Target, a LuxR family transcriptional regulator from the Terrabacteria group (possibly a single domain of it): MGAAGFEAVAAASPATPTAPEPSLRDTLEARCAEVSAARSLSPREAEVLVYLARGFTPAYIAKSLVLSISTVRTHVRNIYRKLNVNKREELLHLIDEE

Starting binder, a nanobody of 124 residues: QVQLVESGGGLVQPGGSLRLSCAASGFTSDDDDMAWFRQAPGKEREGVSWLSIDDGGTTYVDSVKDRFTISRHNANNTVYLQMNMLKPEDTAIYYCAAEALIDEGDDLTLTIYWGQGTQVTVSS

Predicted structure:
């Protein structure tokens, strides 16, 4: 596929035509499911964990899951307690470490 | 700014009862959890009980279950810990705490505000 020089103008994906976002998202969801099972998160906490790991705000999560923002914030606190973390950055490190 | 003031500690005989109070002021969020922690001599501070302000749900560690009751008086924004059947191993400094989730842009941080503590001593 030798016209790689011309496809470099796009700096797109000449070698592997995968949608990076879906593939990365699937990996993240799998990692979150493992963490959720290992730390005994409730089903709702497990859903919220995926949103937290993707970087979404409590307000976005509340709208997406049709919950009050207060309920979402309670789930976030419970997740933080069960994972023994105090900020999103620590949560992401835990999810990446297996 | 959140301020928490505990009261009600003291000396009590084994089997006795005490009620701790925590007057809270300066709260900016209705969804913070209120909690009691304790620290015995030479040990790390440990959680004892939690009260969800959102739905009123309560949680206790096993060692105090059925002996301690956390409650809240909505009118004065006061949280209580009723301690019954006290044992010498309950001797500790008891702290009221507020667990707040702070969302500042890209960071979502759990912050704990502490009271000054009140001493509870269970001794014959």
């Amino acid at each position: 596929m030798g016209a790689a020089g011309f496809e470099a103008v796009a700096a797109a994906s000449p070698a592997t035509p995968t949608a990076p976002e879906p593939s990365l998202r699937d990996t993240l969801e799998a990692r979150c499911a493992e963490v959720s099972a290992a730390r005994s998160l409730s089903p709702r906490e497990a859903e919220v964990l995926v949103y937290l790991a993707r970087g979404f705000t409590p307000a976005y999560i509340a709208k997406s899951l049709v919950l009050s923002i207060s309920t979402v914030r309670t789930h976030v606190r419970n997740i933080y307690r069960k994972l023994n973390v105090n900020k999103r950055e620590e949560l992401l490190h835990l999810i990446d470490e297996e | 700014q959140v301020q928490l003031v505990e009261s009600g500690g003291g000396l009590v005989q084994p089997g006795g009862s005490l009620r701790l109070s925590c007057a809270a002021s300066g709260f900016t969020s209705d969804d913070d959890d209120m909690a009691w922690f304790r620290q015995a001599p030479g040990k790390e501070r440990e959680g004892v009980s939690w009260l969800s302000i959102d739905d009123g749900g309560t949680t206790y560690v096993d060692s105090v279950k059925d002996r301690f009751t956390i409650s809240r008086h909505n009118a004065n924004n006061t949280v209580y810990l009723q301690m019954n059947m006290l044992k010498p191993e309950d001797t500790a400094i008891y702290y009221c705490a507020a667990e707040a989730l702070i969302d500042e842009g890209d960071d979502l941080t759990l912050t704990i505000y502490w009271g000054q503590g009140t001493q509870v001593t269970v001794s014959s």

The site lay on the target's helical residues Pro58, Ser70, Arg73, Val76, Arg77, Tyr80 and Arg81, and on a loop bearing Asn86. The binder met the three arginines with Asp31 and Asp33 of CDR1, Trp50 of CDR2 and Glu99 of CDR3, while its CDR3 leucines 101, 108 and 110 supplied nonpolar packing. Residues are numbered sequentially along each chain, without an antibody numbering scheme.

All structures and binding effects described here were computed, and none was measured. Each mutant was made from, and compared with, the best binder up to that point, called the reference.

## Mutant 1

The D54G/L108I form of the binder was predicted to grip the target about as tightly as the starting design. In CDR2, glycine gave up the hydrogen bond from Asp54 to the target's Ser70. In CDR3, Ile108 kept leucine's packing on the target's Pro58 and its backbone hydrogen bond to Tyr80, while the binder's Leu101 gained packing on Arg77. The Ser70 bond thus seemed dispensable, or its loss was offset. Neither change was retained.

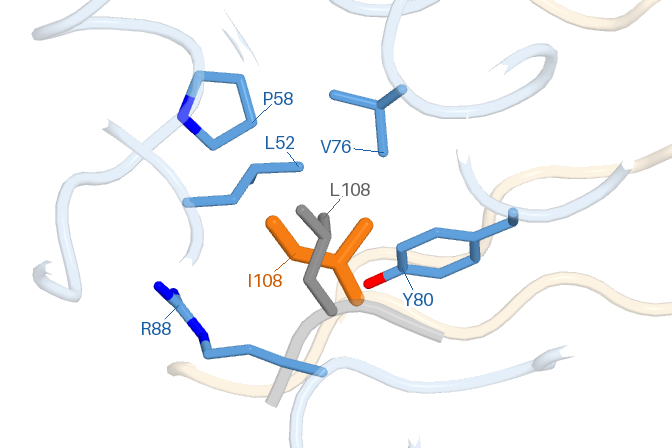
L108I beside target Pro58, Tyr80 and Arg88, with the old side chain in gray, the new in orange and target residues in blue. Only one of the repeated predictions is pictured each time, with dashes for its possible hydrogen bonds; the discussion ignores those that don't recur across predictions.

## Mutant 2

Judged against the reference, L101M with D106L conferred diminished predicted binding. Leu101 had packed on the target's Arg73 and Val76, with a backbone hydrogen bond to Arg73, whereas Asp106, also in CDR3, only grazed Arg88. The mutant could not be placed reliably. Flexible methionine may have fitted less well than branched leucine, but the lost charge at 106 could also have mattered.

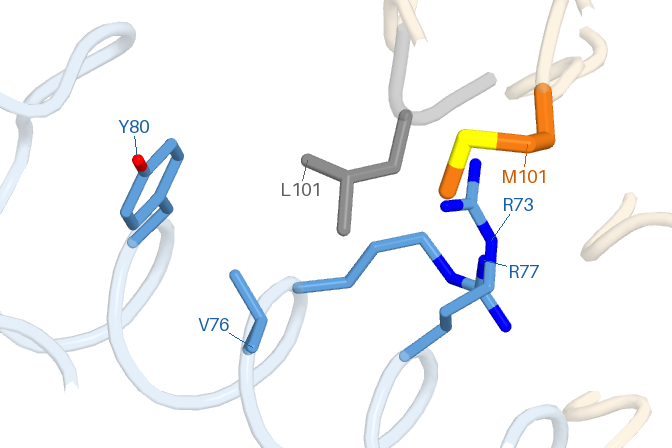
L101M laid onto the reference pose, near target Arg73, Val76 and Arg77.

## Mutant 3

The E99D/L110Y variant was expected to bind the target worse. Glu99 had formed a salt bridge with the target's Arg81, and Leu110 had rested on Arg77 and Tyr80 while pairing its backbone with that of Asn86. No dependable complex emerged. Aspartate has a shorter reach, and tyrosine may have crowded the space that leucine filled.

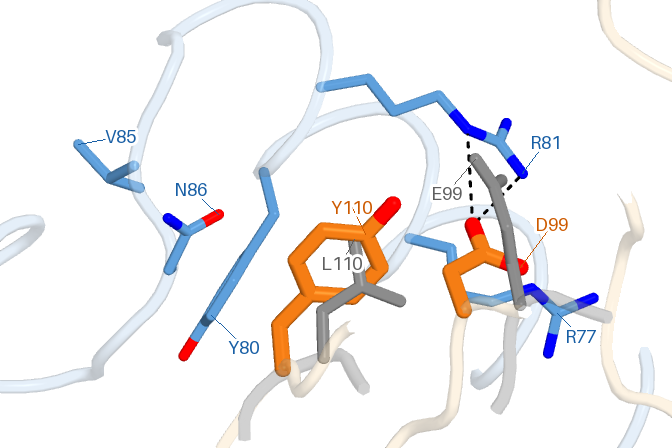
L110Y and E99D with target Arg77, Tyr80, Arg81 and Asn86.

## Mutant 4

With L101M and L108Y, the binder was predicted to grip less tightly. Both leucines had packed on the target, at Arg73 and Val76 and at Pro58 respectively, and their replacements' contacts were uncertain. Methionine at 101 had now appeared in two weaker mutants, although a bulky ring against the target's Pro58 was also a plausible cause.

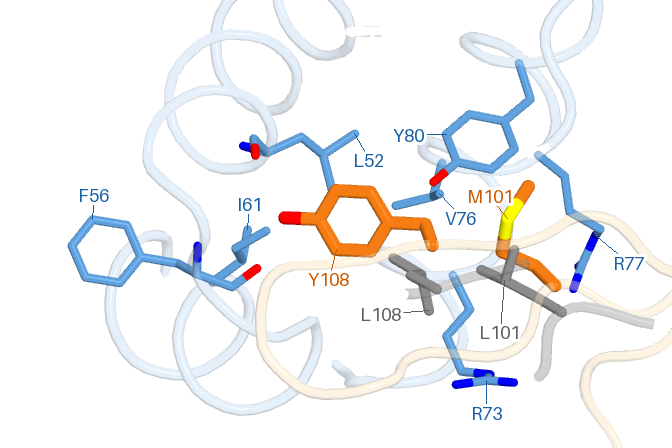
L108Y and L101M superimposed on the reference pose, with target Phe56, Arg73, Val76 and Tyr80.

## Mutant 5

Relative to the reference, D31L with L101D reduced computed binding, and left the binder's position unresolved. Asp31 had packed against and formed a salt bridge with the target's Arg73, and made a backbone hydrogen bond to Arg77. The changes removed that charge pair and introduced a carboxylate where leucine had covered the target's Val76, so either could have been costly.

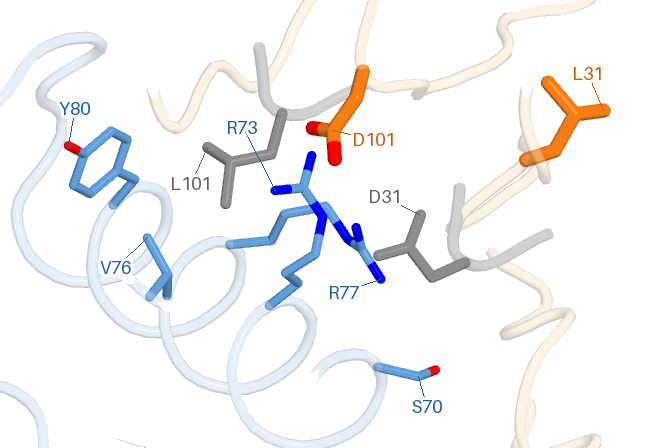
L101D and D31L laid onto the reference pose, near target Arg73, Val76 and Arg77.

## Mutant 6

The L101D/L108I variant was also predicted to bind worse, without a trustworthy model of the complex. Since Ile108 had preserved its contacts in mutant 1, suspicion fell on Asp101. Despite the nearby arginines, this position seemed to need nonpolar packing on the target's Val76, and burying a carboxylate costs it its favorable interactions with water.

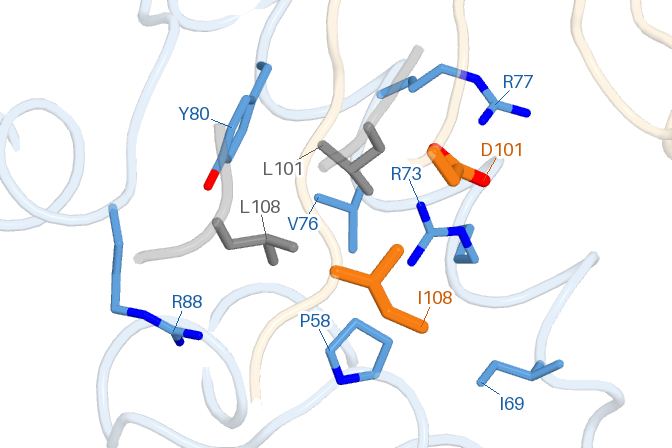
L108I and L101D overlaid on the reference pose, with target Pro58, Arg73, Val76 and Tyr80.

## Mutant 7

The S52N/L101I form was predicted to grip the target more tightly. Ser52 in CDR2 had made no lasting contact, whereas the longer asparagine hydrogen-bonded to the target's Thr74. Ile101 relinquished leucine's contacts with Arg73 but packed on Val76, Arg77 and Tyr80, and the binder's Leu108 also reached Val76. The new bond, the rearranged packing or both could have helped. Both changes entered the reference.

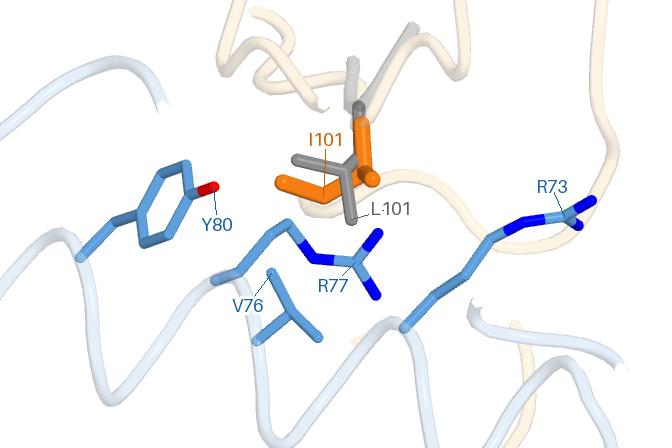
L101I among target Arg73, Val76, Arg77 and Tyr80.

## Mutant 8

Against this new reference, S29G with D31F conferred diminished predicted binding. Ser29 in CDR1 had only brushed the target's Arg73, while Asp31 packed on Ser70 and Arg73 and paired with the latter's charge. No convincing arrangement was found. Phenylalanine could not replace the salt bridge, and glycine may also have loosened the loop.

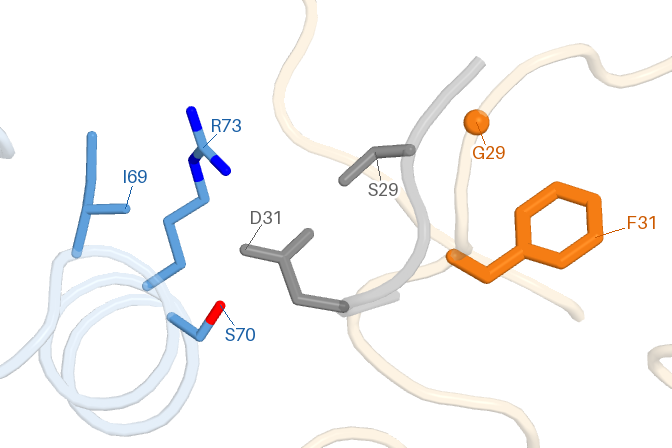
D31F and S29G laid onto the reference pose, beside target Ile69, Ser70 and Arg73.

## Mutant 9

The D33N/D103F variant was expected to bind far worse, and its placement was uncertain. Asp33 had formed salt bridges with the target's Arg77 and Arg81, while Asp103 in CDR3 made only glancing contact with Thr57 and Pro58. Asparagine keeps aspartate's shape without its charge, which suggested that the charge at 33 mattered, although Phe103 may have shared the blame.

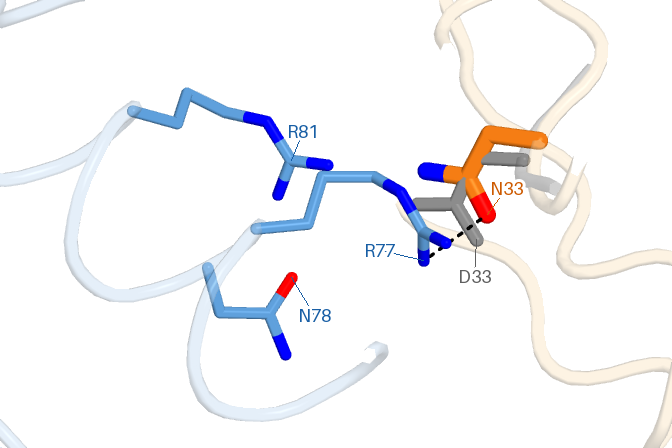
D33N facing target Arg77, Asn78 and Arg81.

## Mutant 10

Carrying D31E and D54F, the binder was predicted to grip far less tightly. Glutamate preserved the charge with which Asp31 had engaged the target's Arg73, but lengthened the side chain. Phenylalanine added bulk where Asp54 now only skimmed Ser70 and Thr71. Without a reliable structure, a misplaced charge could not be distinguished from crowding by the ring.

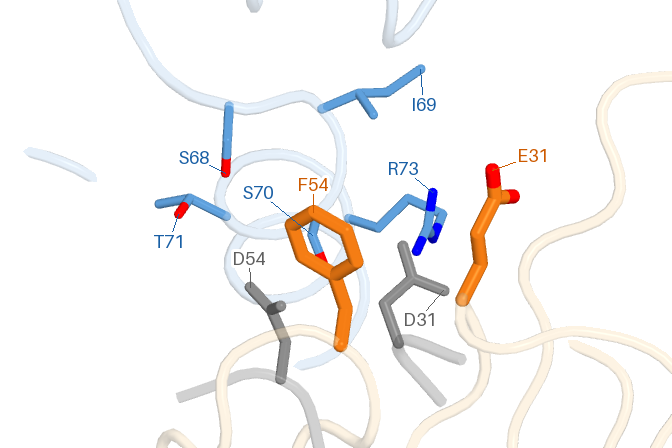
D31E and D54F near target Ser70, Thr71 and Arg73.

## Mutant 11

Compared with the reference, D54N with L110Y lowered modelled binding, and the new contacts could not be established. Asp54 had been marginal to the interface, whereas Leu110 packed on the target's Arg77, Tyr80 and Asn86. Tyr110 had also featured in the weaker mutant 3, making it the likelier cause.

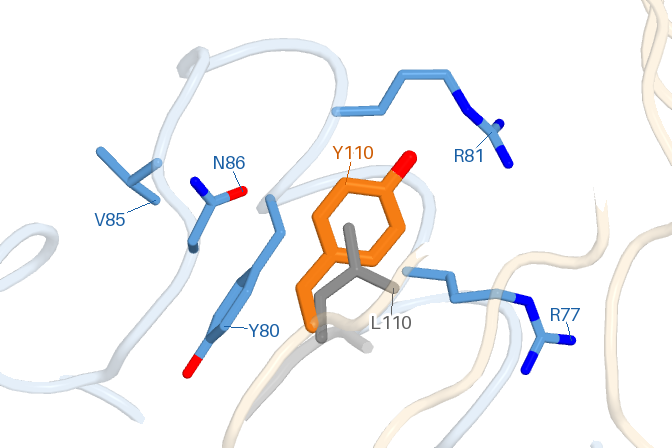
L110Y beside target Arg77, Tyr80 and Asn86.

## Mutant 12

The D107N/L110Q variant was predicted to bind far worse and yielded no credible complex. Asp107 in CDR3 had hydrogen-bonded to the backbone of the target's Arg88, a bond that a neutral amide might make more weakly. Glutamine, though near leucine in size, put a polar group where Leu110 had covered the target's Tyr80, suggesting that size alone was insufficient there.

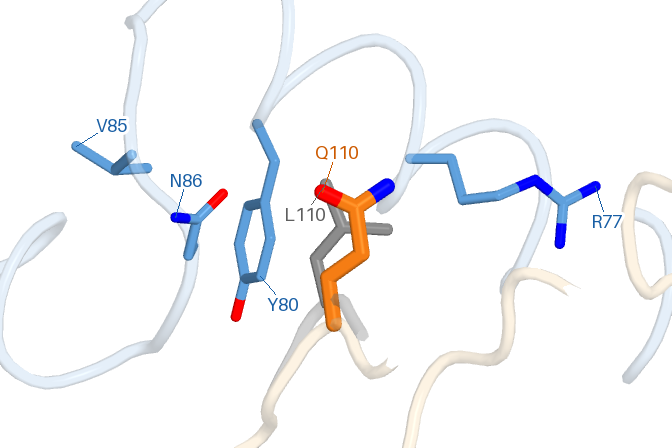
L110Q with target Arg77, Tyr80, Val85 and Asn86.

## Mutant 13

The D103E/L108I form was expected to grip more tightly. Where Asp103 had scarcely met the target, the longer glutamate packed on Pro58 and formed a salt bridge with Arg73. Ile108 kept leucine's packing on Pro58 and its backbone bonds to Tyr80 and Arg88, and exchanged packing on Val76 for Arg88. The binder's Asp106 gained a backbone hydrogen bond to Arg88, while Ile101 lost contact with Tyr80.

L108I had brought no net gain in mutant 1, which hinted at glutamate's reach as the cause, but the background differed. Both changes were carried forward.

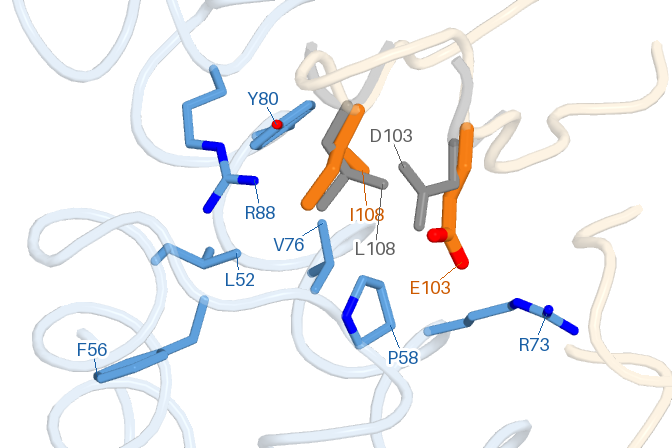
L108I and D103E with target Pro58, Arg73, Tyr80 and Arg88.

## Mutant 14

Judged against the updated reference, S29W with L110W conferred greatly diminished predicted binding. Ser29 had lain at the fringe of the target's Arg73, and Leu110 against Arg77, Tyr80 and Asn86. Neither tryptophan could be located with confidence. As with tyrosine, a large ring at 110 may have disturbed the backbone pairing with the target's Asn86.

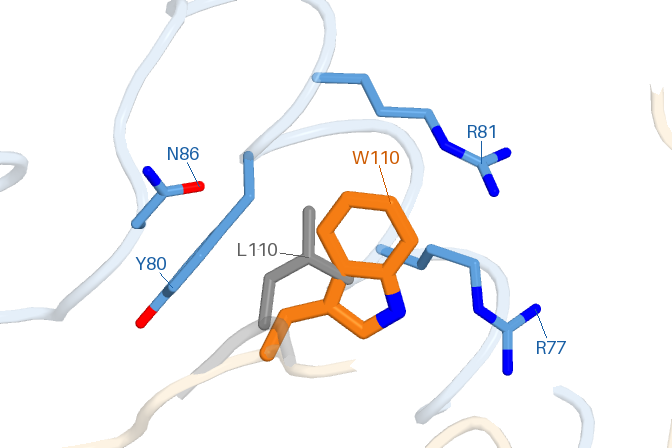
L110W near target Arg77, Tyr80, Arg81 and Asn86.

## Mutant 15

The D32R/T109R variant was predicted to bind worse. Asp32 in CDR1 had grazed the target's Arg77, and arginine found no stable partner. Thr109 in CDR3 had lightly touched the target's Tyr80, Asn86 and Lys87, whereas Arg109 packed on Lys87, bringing two positive charges together. Repulsion from this basic surface probably outweighed the added contact.

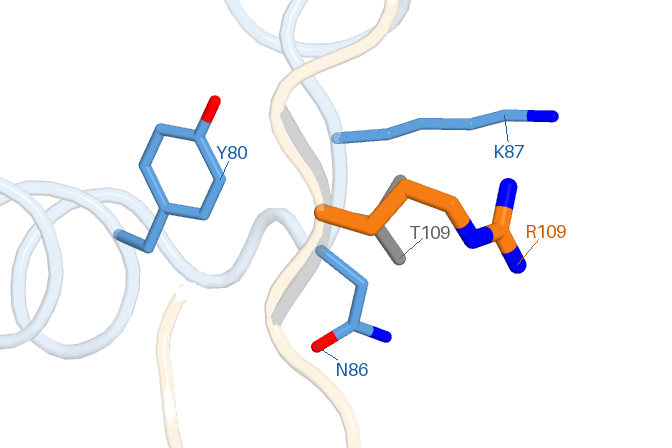
T109R beside target Tyr80, Asn86 and Lys87.

## Mutant 16

With D32Y and D54L, the binder was predicted to grip more tightly. Tyr32 and Leu54 remained as marginal to the target's Arg77 and Ser70 as the aspartates had been, but the binder's Asp31 gained a salt bridge with Arg77. The effect may therefore have been indirect, since the new side chains' own contacts did not explain it. Both changes were adopted.

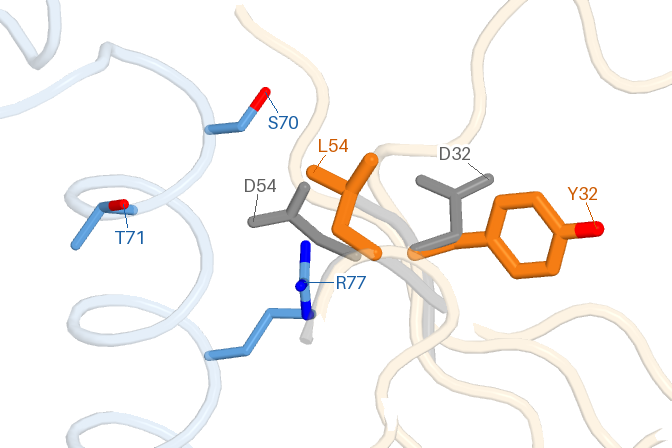
D54L and D32Y near target Ser70, Thr71 and Arg77.

## Mutant 17

Relative to that reference, E99L with T109I improved computed binding. Leu99 gave up glutamate's salt bridge with the target's Arg81 and only brushed Arg77, while Ile109, like threonine, stayed at the edge of Asn86 and Lys87. The binder's Asp107 also came close to the like-charged Glu89 of the target. These contacts did not account for the gain, but the bridge from 99 was evidently expendable. Both changes joined the reference.

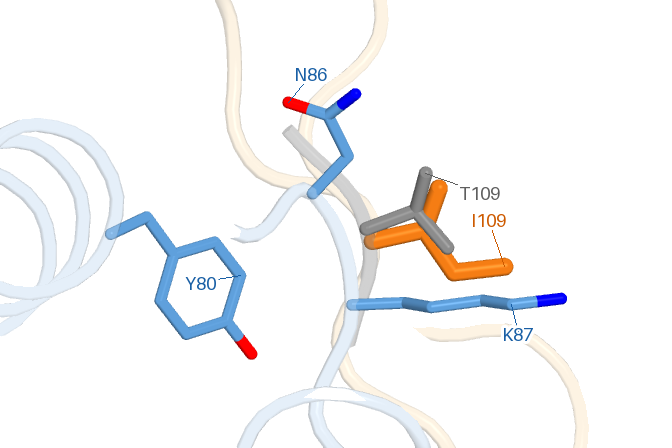
T109I alongside target Tyr80, Asn86 and Lys87.

## Mutant 18

The I108L/L110R variant was expected to bind far worse. Leu108 kept isoleucine's packing but lost the backbone pairing with the target's Arg88. Arg110 retained the contacts with Tyr80 and Asn86 but no longer packed on Arg77. Elsewhere, the binder's Asp31 lost its bridge to Arg77, Ile101 left Arg73, and Asp107 withdrew from Glu89. Because earlier references had accommodated Leu108, a positive charge near the target's arginines was the likelier cause.

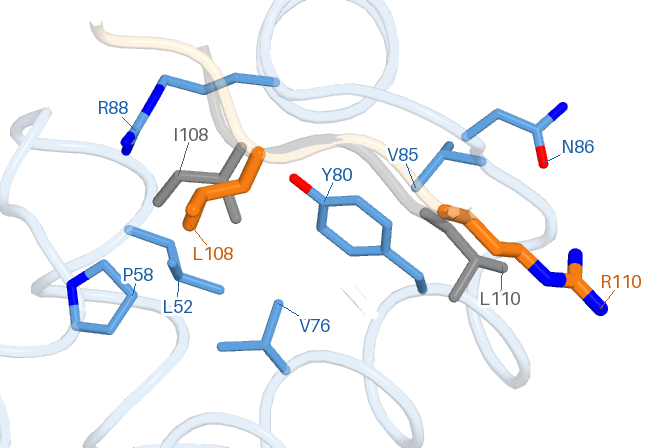
I108L and L110R with target Pro58, Tyr80, Asn86 and Arg88.

## Mutant 19

The E103D/I108F form was predicted to grip far less tightly. Glu103, which by now only packed on the target's Pro58, gave way to an aspartate that lost this packing but formed a salt bridge with Arg73. Phe108 kept the Pro58 contact and the bond to Tyr80, but lost both packing and backbone pairing with Arg88. Although the binder's Ile109 gained packing on Lys87, the ring may have displaced CDR3 from the target's Arg88.

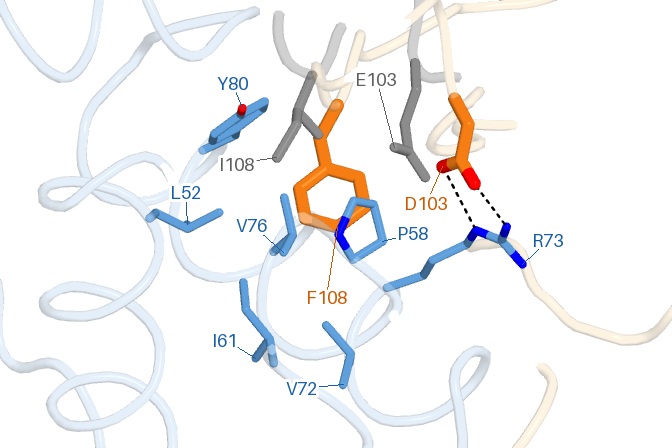
I108F and E103D among target Leu52, Pro58, Arg73 and Tyr80.

## The final design and its site

Mutant 17 was the best design, with a confidently modelled interface and far stronger predicted binding than the starting nanobody. It carried D32Y, S52N, D54L, E99L, L101I, D103E, L108I and T109I.

Final sequence: QVQLVESGGGLVQPGGSLRLSCAASGFTSDDYDMAWFRQAPGKEREGVSWLNILDGGTTYVDSVKDRFTISRHNANNTVYLQMNMLKPEDTAIYYCAALAIIEEGDDIILTIYWGQGTQVTVSS

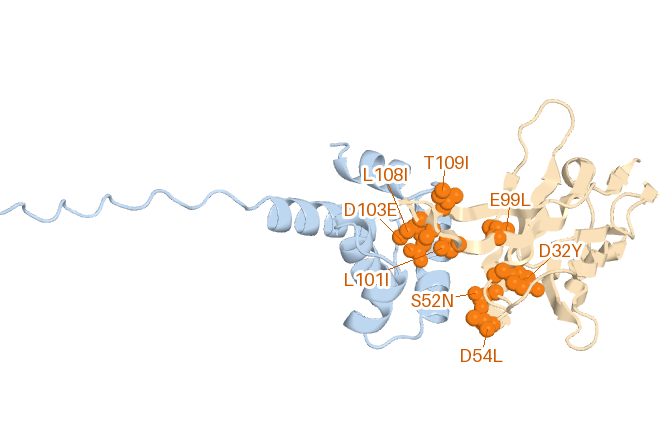
The final complex, with the target in pale blue, the binder in pale orange and side chains that differ from the start as orange spheres.

Since changes always came in pairs, individual preferences remained inferences. The predictions favored aspartates at binder positions 31 and 33, facing the target's Arg73 and Arg77, and branched aliphatic side chains in CDR3: Ile101 on Arg73, Val76 and Arg77, Ile108 on Pro58 and Arg88, and Leu110 on Arg77, Tyr80 and Asn86. Backbone pairing of 108 and 110 with the target's Arg88 and Asn86 secured this loop in the model, supported by hydrogen bonds from Asp106 and Asp107.

Around that core, the favored binder had Asn52 bonding to the target's Thr74, Glu103 reaching Pro58, and Trp50 and Thr59 packing on Arg81. Positions 32, 54, 99 and 109 accepted hydrophobic residues while making little direct contact. The predictions disfavored losing either aspartate at 31 or 33, methionine or aspartate at 101, aromatic rings at 108 or 110, polar side chains at 110, and added arginines facing this already basic surface.